# Substitutions in an antibody Fv against a sulfur carrier protein

The target was the molybdopterin synthase sulfur carrier subunit from *Marinomonas*.

Target sequence: MAKIKVVYFASIKEMLGKDSEVIELDASLSVSDLKERLASQYAQPELASSKTKAAIDQEFARDGDIIDPLSVTEVAFFPPVTGG

Starting Fv, numbered sequentially along each chain: VH: EVQLQQSGPELVKPGASVKISCKASGYSFTSFAMHWVKQSHGKSLEWVGYTFLLAGYSGYNQKFKSKATLTLDNSSRTAYMELRSLTSEDSAVYYCVRRKRTSGGKTTFYWGQGTTLTVSS VL: DIKMTQSPSSMYASLGERVTITCKASQGIDNVLSWFQQKPGKSPKTLIYRASNLNDGVPSRFSGSGSGQDYSLTISSLEYEDMGIYYCLQNSNDPYTFGAGTKLELK

Backbone model:
């Protein structure tokens, strides 16, 4: 099916011990679904938290946003940015 | 609509540094990565790198890692590329480029108008 | 780095002609390839993303195809405004890499 690159930044990268990986998707899923899949895979429940932020193709994405493997190439996960 | 407005042309001497700016219109400047591309003599395009403020990260093409520094200033909604130790090989048009998801889950690229850099003794 | 070999480097074509431009990647890129058109004095404009998806506002005479390492951009019936330089880009792997471009001129 389609390969999607998953990229990890900052504390998420440190938590998982890797910068990125390639996953295969044969159907669309939400950002929250992907978080839960990875949280289970790595035994890291913090990945499924709403505090874990995501981007689809380098644009901010909400938990309900859909990852369509036929058009999406990259998903990133990162912690909240501290700011004012 | 997204618009990217780059700083004007630069004429500089070898060995100097230059800082090219790219101002983004719109409310969501921090929501996406800003990419930079070099076009040499109206021909080949080379990806320089990107800055993604929301993730707190910049990525570089290794070829440009010692040449370019990419930064963002959220308060002015401006991305910067500083090029240092300039030589004639750095003479090019430089573009800022944004990836954006459109309706239907499509992804496209929006390009700034370009900044011409001429390095001349 | 993934090398993108784009062919031809330039070509002349007549109005109404079918035109095909190719890009070959040095390794598989899983259809993560875009096509751009650049007119003189202008910045590039996206035609195709993810190998075959037509960008909004791009005429339907443009199409993209391919898989693995081999990709093509086709213009089914050339129009005057299609003159310019065409580039492919792979963004499957960092660094993103472009083809060398194809200059399309009216015969």
């Amino acid at each position: 099916m389609a390969k999607i690159k998953v990229v990890y930044f900052a504390s998420i990268k440190e938590m998982l011990g890797k910068d990125s990986e390639v996953i295969e998707l044969d159907a669309s899923l939400s950002v929250s679904d992907l978080k839960e899949r990875l949280a289970s895979q790595y035994a890291q429940p913090e990945l499924a938290s709403s505090k874990t932020k995501a981007a689809i193709d380098q644009e901010f994405a909400r938990d309900g946003d859909i990852i369509d493997p036929l058009s999406v190439t990259e998903v990133a996960f990162f912690p909240p940015v501290t700011g004012g | 609509e997204v618009q990217l407005q780059q700083s004007g042309p630069e004429l500089v001497k070898p060995g100097a540094s230059v800082k090219i700016s790219c101002k983004a219109s719109g409310y969501s400047f921090t929501s996406f990565a800003m990419h930079w591309v070099k076009q040499s003599h109206g021909k080949s395009l080379e990806w320089v790198g990107y800055t993604f403020l929301l993730a707190g990260y910049s990525g570089y093409n290794q070829k440009f890692k010692s040449k370019a520094t990419l930064t963002l200033d959220n308060s002015s909604r401006t991305a910067y590329m500083e090029l240092r130790s300039l030589t004639s090989e750095d003479s090019a048009v430089y573009y800022c480029v944004r990836r954006k998801r459109t309706s239907g889950g499509k992804t496209t690229f929006y390009w700034g108008q370009g900044t011409t850099l001429t390095v001349s003794s | 780095d993934i090398k993108m070999t784009q062919s031809p480097s330039s070509m002349y074509a007549s109005l109404g002609e079918r035109v095909t431009i190719t890009c070959k990647a040095s390794q598989g890129i899983d259809n993560v390839l875009s096509w751009f058109q650049q007119k003189p004095g202008k910045s590039p404009k996206t035609l195709i993303y993810r190998a075959s998806n037509l960008n909004d506002g791009v005429p339907s005479r443009f199409s993209g195809s391919g898989s693995g390492q081999d990709y093509s951009l086709t213009i089914s019936s050339l129009e005057y405004e299609d003159m310019g330089i065409y580039y492919c880009l792979q963004n499957s792997n960092d660094p993103y890499t472009f083809g060398a471009g194809t200059k399309l001129e009216l015969k």

All structures and outcomes here were computed, not measured in an assay.

## Heavy F32Y/F52L

Heavy Phe32 grazed target Gln58 and Glu59, while heavy Phe52 rested against target Ala55 and Gln58. With F32Y/F52L, predicted association deteriorated relative to the starting design. No reliable pose emerged to separate the effect of the added hydroxyl from that of the lost ring.

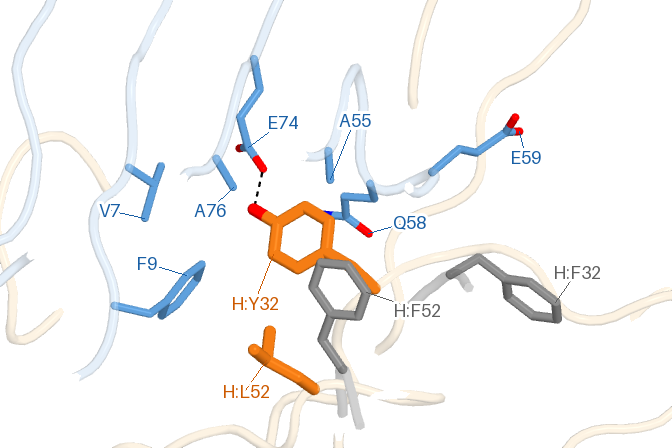
Heavy F32Y/F52L near target Ala55, Gln58 and Glu59, with old side chains gray, new ones orange and target residues blue. In every panel, a dashed line is a polar contact in that particular model; a bond that most other predictions lack is treated as absent in the text.

## Heavy F52W

This candidate enlarged the ring lying against target Ala55 and Gln58. Versus the current lead, predicted binding was equivalent, and Phe52 stayed. Heavy Trp52 met target Phe9 and Phe78 instead, heavy Lys100 paired with target Glu59, and heavy Leu54 left target Phe60. Gains and losses may have cancelled.

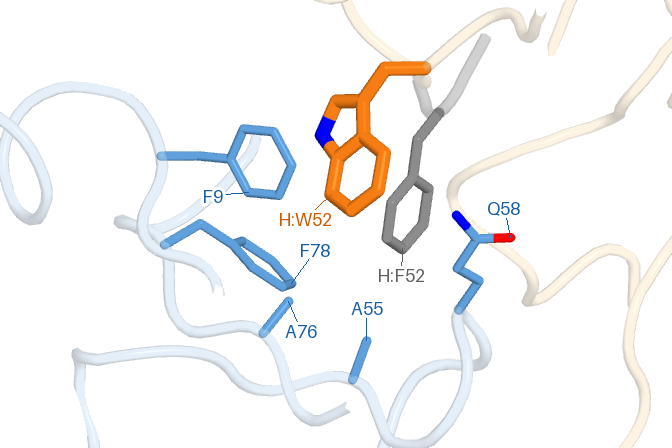
Heavy F52W among target Phe9, Ala55, Gln58 and Phe78.

## Light D94Q

Light Asp94, in CDR-L3, had no consistent target partner. Were the binder to adopt D94Q, the prediction said, it would lose binding strength. The complex was uncertain, and the contacts offered no explanation.

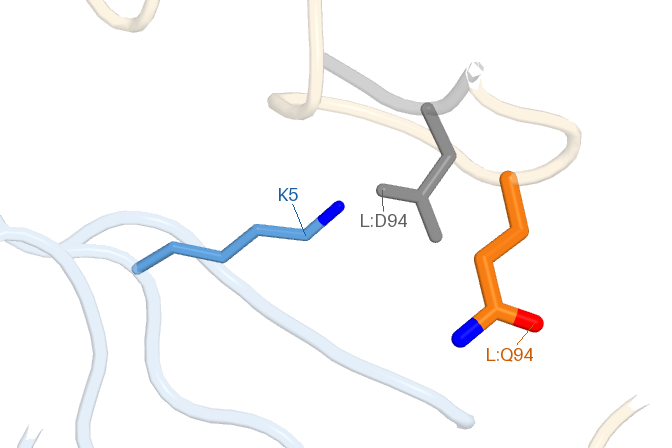
Light D94Q with target Lys5.

## Light D30N

Light Asp30, in CDR-L1, lay against target Lys3. D30N likely made the modelled binder neither tighter nor looser, and was set aside. Asparagine kept the contact, suggesting the charge was dispensable, while the light Ser92 backbone gained a hydrogen bond to target Lys5.

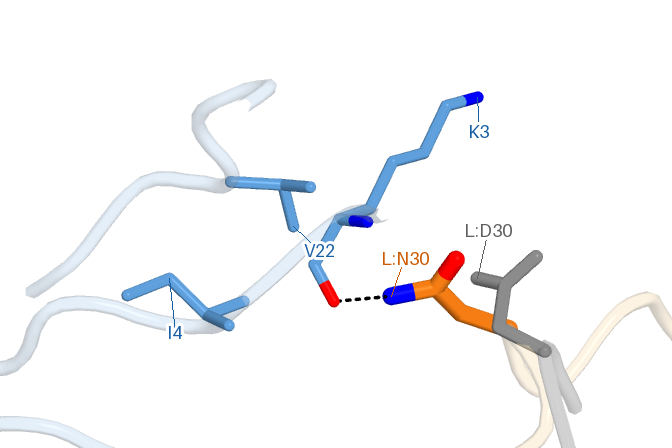
Light D30N beside target Lys3.

## Heavy A33T/light R50L

Heavy Ala33 shared a backbone hydrogen bond with target Gln58. Light Arg50 hydrogen-bonded to the backbone of target Pro69 and touched Ser71 and Thr73. Through A33T/R50L, predicted affinity fell, leaving no dependable pose. Branched threonine might have crowded the backbone pairing, and leucine could not supply arginine's hydrogen bond, but neither was tested alone.

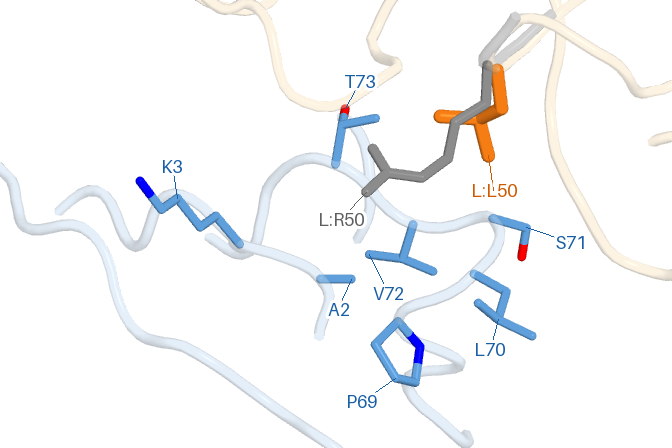
Light R50L, laid onto the earlier design's pose, near target Pro69, Ser71 and Thr73.

## Heavy F32G/light S92E

Heavy Phe32 brushed target Gln58 and Glu59, and light Ser92 just reached target Lys5. With F32G/S92E, modelled association seemed to worsen, and the Fv could not be placed confidently. Glycine may have loosened CDR-H1, though the glutamate could also have been responsible.

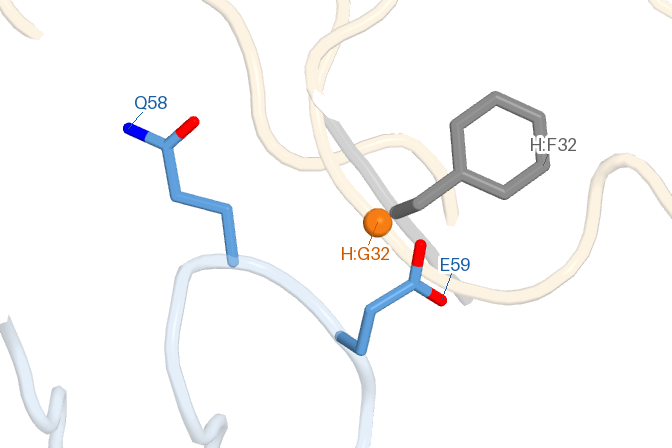
Heavy F32G near target Gln58 and Glu59.

## Heavy F32V

Here heavy Phe32, at the fringe of target Gln58 and Glu59, changed alone. Against the current lead, F32V was predicted to bind more weakly. Its pose was unresolved, but since the ring had made so little contact, its role may have been to support the loop.

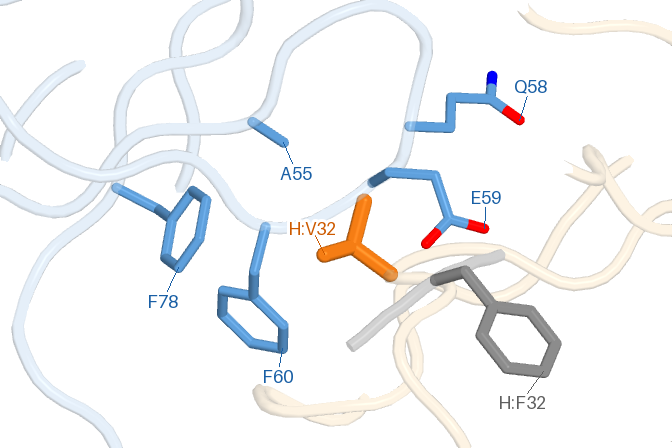
Heavy F32V with target Gln58, Glu59 and Phe60.

## Heavy Y57L/light R50E

Heavy Tyr57 leaned on target Phe9, and light Arg50 engaged target Pro69, Ser71 and Thr73. Taking on Y57L/R50E was expected to cost binding. No trustworthy arrangement appeared. Glutamate cannot donate a hydrogen bond to a backbone carbonyl as arginine does, a plausible but unisolated cause.

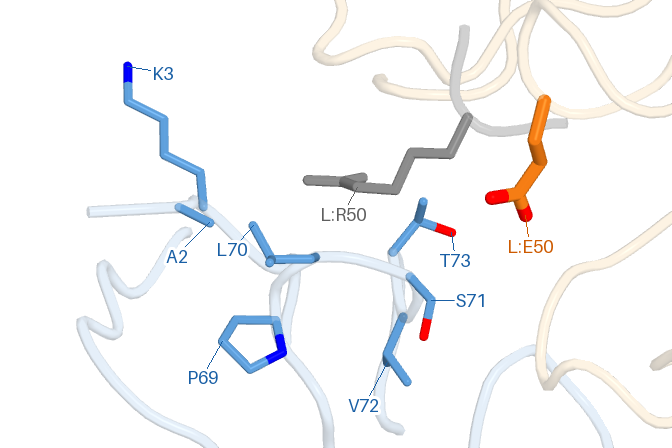
Light R50E near target Pro69, Ser71 and Thr73.

## Light Y96N

Light Tyr96, in CDR-L3, skimmed target Gln58 and Glu74. Y96N gave a predicted looser binder than the current lead, with no settled pose. Such faint contacts explained little, though the ring may have braced neighboring loops.

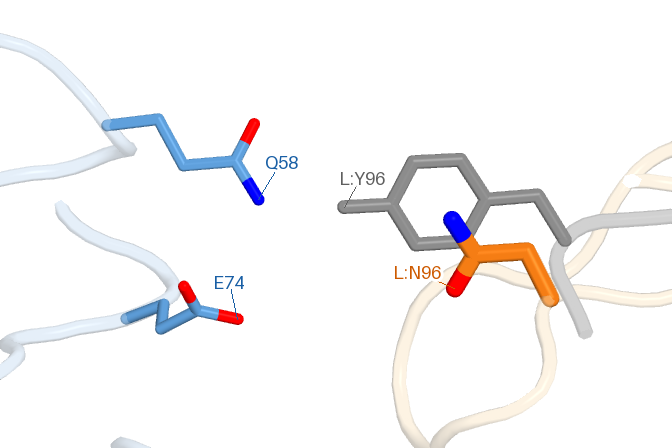
Light Y96N with target Gln58 and Glu74.

## Heavy R99S/light N91R

Heavy Arg99, in CDR-H3, formed a salt bridge with target Asp57 and a hydrogen bond with target Thr73, which light Asn91 grazed. With the binder modified through R99S/N91R, computed affinity fell and the pose became uncertain. Either the small polar serine or the bulky new arginine could have been at fault.

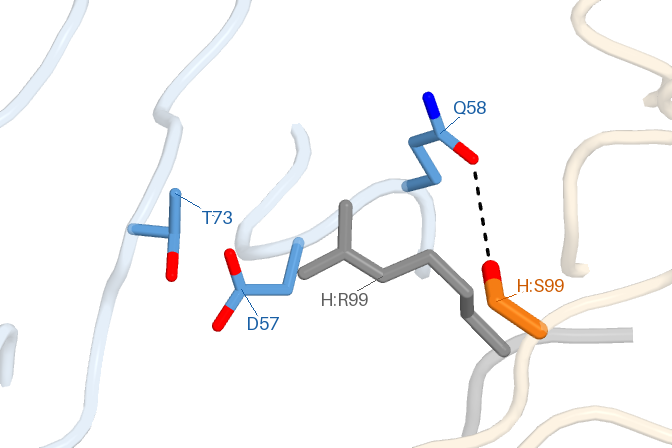
Heavy R99S near target Asp57, Gln58 and Thr73.

## Heavy L54Y/R99H/G105Q

Heavy Leu54 nestled against target Phe60 and Phe78, heavy Arg99 paired with target Asp57, and the heavy Gly105 backbone hydrogen-bonded to target Ser71. With L54Y/R99H/G105Q, predicted association declined. Without a credible pose, crowding, lost charge and altered loop shape all remained possible. The starting design was still the current lead.

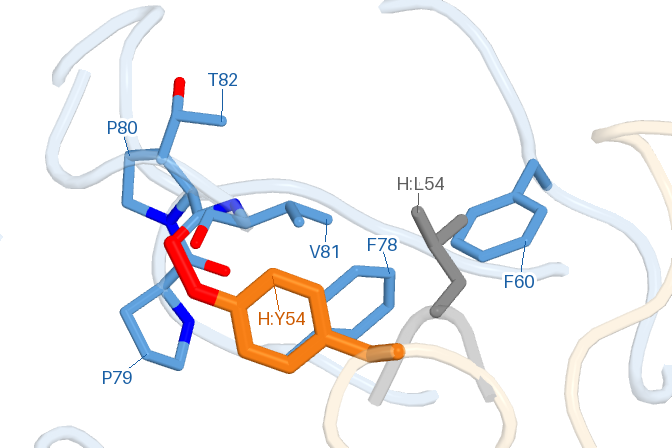
Heavy L54Y near target Phe60 and Phe78.

## Heavy A55V

Heavy Ala55, in CDR-H2, touched target Phe9 and Phe78. Versus the current lead, A55V was predicted to bind more strongly, and it was carried forward. Valine met the same two rings, probably filling the hydrophobic space beside them more completely.

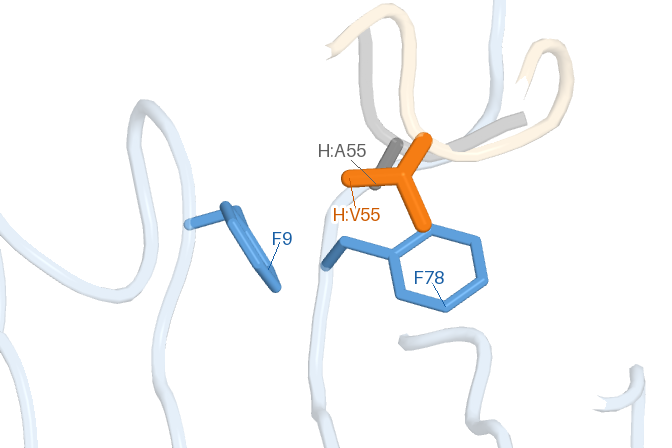
Heavy A55V against target Phe9 and Phe78.

## Heavy Y57G

This substitution removed the side chain resting on target Phe9. Were the binder to take on Y57G, no change in binding would be expected, so Tyr57 stayed. Glycine made no lasting contact, suggesting that the tyrosine's packing contributed little.

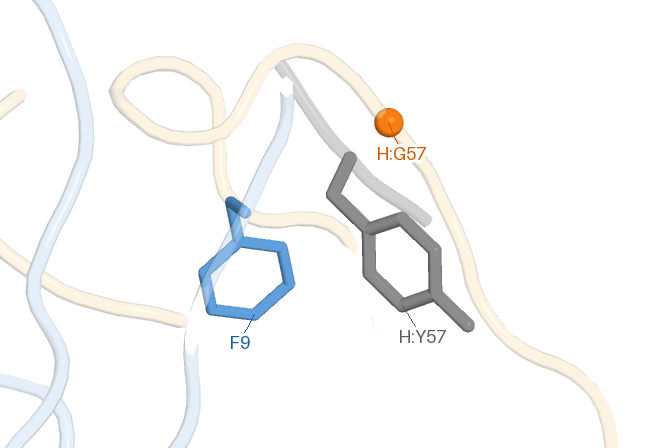
Heavy Y57G with target Phe9.

## Heavy T107S/light N91L

Heavy Thr107 touched and hydrogen-bonded to target Asp57, while light Asn91 scarcely reached target Thr73. T107S/N91L likely made the modelled binder tighter, and this candidate became the current lead.

Serine's hydroxyl preserved the bond, and leucine found no regular partner. New hydrogen bonds joined heavy Arg99 to target Gln58 and light Tyr49 to target Asp57, while heavy Arg101 and Gly105 gave some up. The loops may have resettled, but neither substitution could be credited alone.

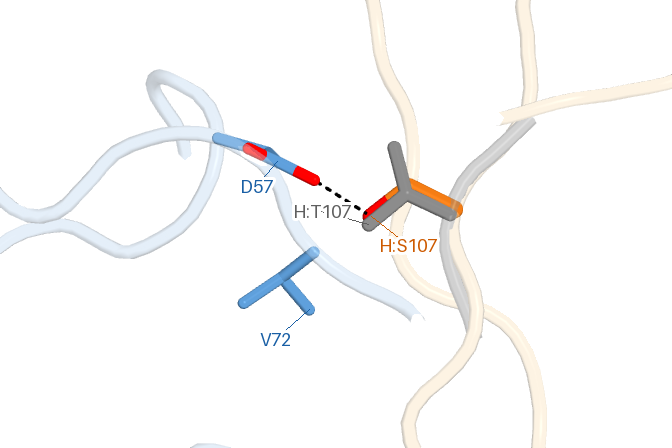
Heavy T107S near target Asp57 and Val72.

## Heavy S31G

Heavy Ser31, in CDR-H1, paired backbone to backbone with target Phe60. Through S31G, predicted affinity fell, so serine stayed. That bond survived and heavy Gly105 regained target Ser71, but heavy Arg99 lost its hydrogen bond to target Gln58, and light Tyr49 its packing against target Asp57 and Thr73. Added flexibility may have disturbed this network.

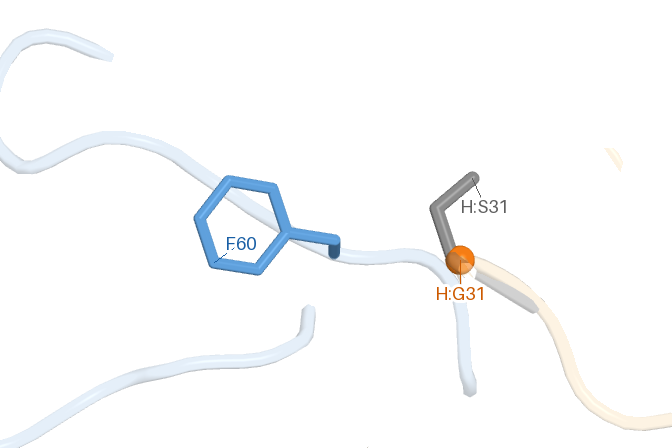
Heavy S31G beside target Phe60.

## Heavy S31G/F32H/R99P

In the current lead, heavy Ser31 bonded to target Phe60, heavy Phe32 lay against target Glu59, and heavy Arg99 engaged target Asp57, Gln58 and Thr73. With S31G/F32H/R99P, computed association deteriorated.

Glycine kept the backbone bond and histidine added a hydrogen bond to target Glu59, but heavy Arg98 lost its salt bridge there. Proline touched only target Gln58. The lost charge pairs may have mattered, though no cause was isolated.

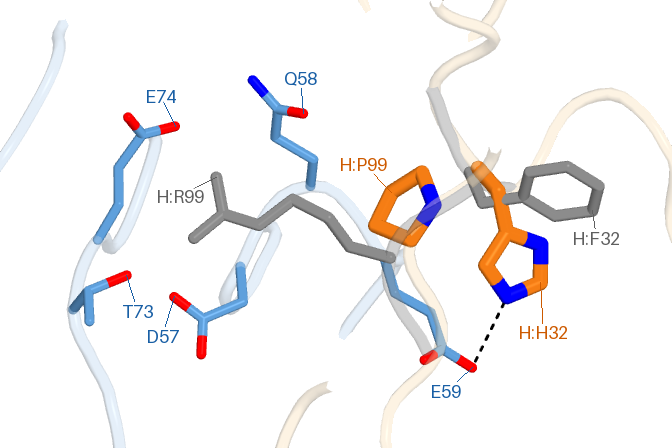
Heavy R99P and F32H near target Asp57, Gln58 and Glu59.

## Heavy Y57H/heavy R99P/light L91H

Heavy Tyr57 contacted target Phe9, heavy Arg99 held its salt bridge to target Asp57, and light Leu91 had no stable partner. Against the current lead, Y57H/R99P/L91H was predicted to bind more strongly, and all three were kept.

Heavy His57 stayed on target Phe9, heavy Pro99 rested on target Gln58, and light His91 brushed target Thr73. These contacts did not explain the gain. Proline may have stiffened CDR-H3 in a way that suited these companions, but its share was unknown.

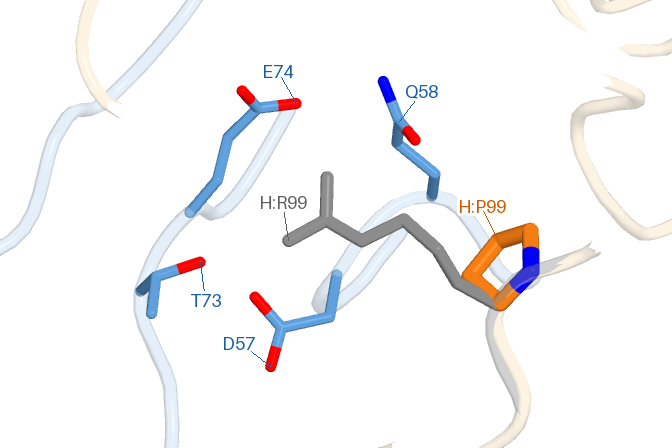
Heavy R99P near target Asp57, Gln58 and Thr73.

## Heavy S31G

Heavy Ser31 still shared its backbone hydrogen bond with target Phe60. Taking on S31G now brought a predicted improvement in binding, and the glycine was kept. The bond persisted, and heavy Lys100 gained a salt bridge with target Glu59. With heavy Arg99 already replaced, flexibility could no longer cost its hydrogen bond, which might explain the reversal.

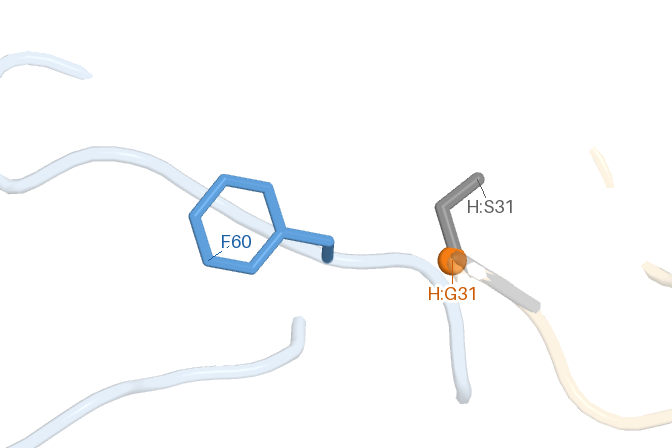
Heavy S31G with target Phe60.

## The resulting design

The best design combined heavy S31G/A55V/Y57H/R99P/T107S with light N91H. It was predicted to bind far better than the start, with a confidently modelled interface.

Final sequence: VH: EVQLQQSGPELVKPGASVKISCKASGYSFTGFAMHWVKQSHGKSLEWVGYTFLLVGHSGYNQKFKSKATLTLDNSSRTAYMELRSLTSEDSAVYYCVRPKRTSGGKSTFYWGQGTTLTVSS VL: DIKMTQSPSSMYASLGERVTITCKASQGIDNVLSWFQQKPGKSPKTLIYRASNLNDGVPSRFSGSGSGQDYSLTISSLEYEDMGIYYCLQHSNDPYTFGAGTKLELK

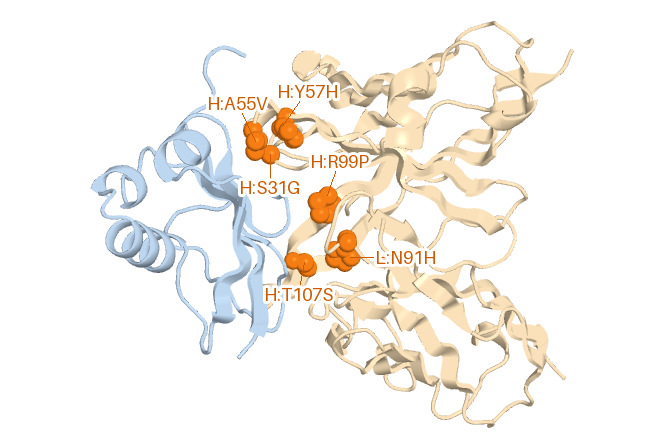
The final complex, with the target pale blue, the binder pale orange and side chains that differ from the start as orange spheres.

## What this target wants from a binder

The predictions favored hydrophobic CDR-H2 side chains over target Phe9, Phe60 and Phe78: leucine at heavy 54 and valine rather than alanine at heavy 55. Either phenylalanine or tryptophan served at heavy 52, while heavy 57 was forgiving.

Along target Asp57 to Phe60, they favored backbone pairing from small residues at heavy 31 and 33, surrounded by polar partners. Hydroxyls on heavy Ser107 and light Tyr49 met target Asp57, heavy His35 and light Tyr96 met target Gln58, and positively charged heavy Arg98, Lys100 and Arg101 met target Glu59. Light Arg50 held the target's Pro69 to Thr73 loop.

The predictions argued against heavy F32V, light D94Q and light Y96N, although the original residues hardly touched the target at the start. Every candidate that replaced heavy Phe32 or light Arg50 fared worse, though Arg50 never changed alone. Proline at heavy 99 and glycine at heavy 31 were favored only in designs that also carried heavy Phe32, heavy His57 and light His91, so they should not be assumed to help in other surroundings.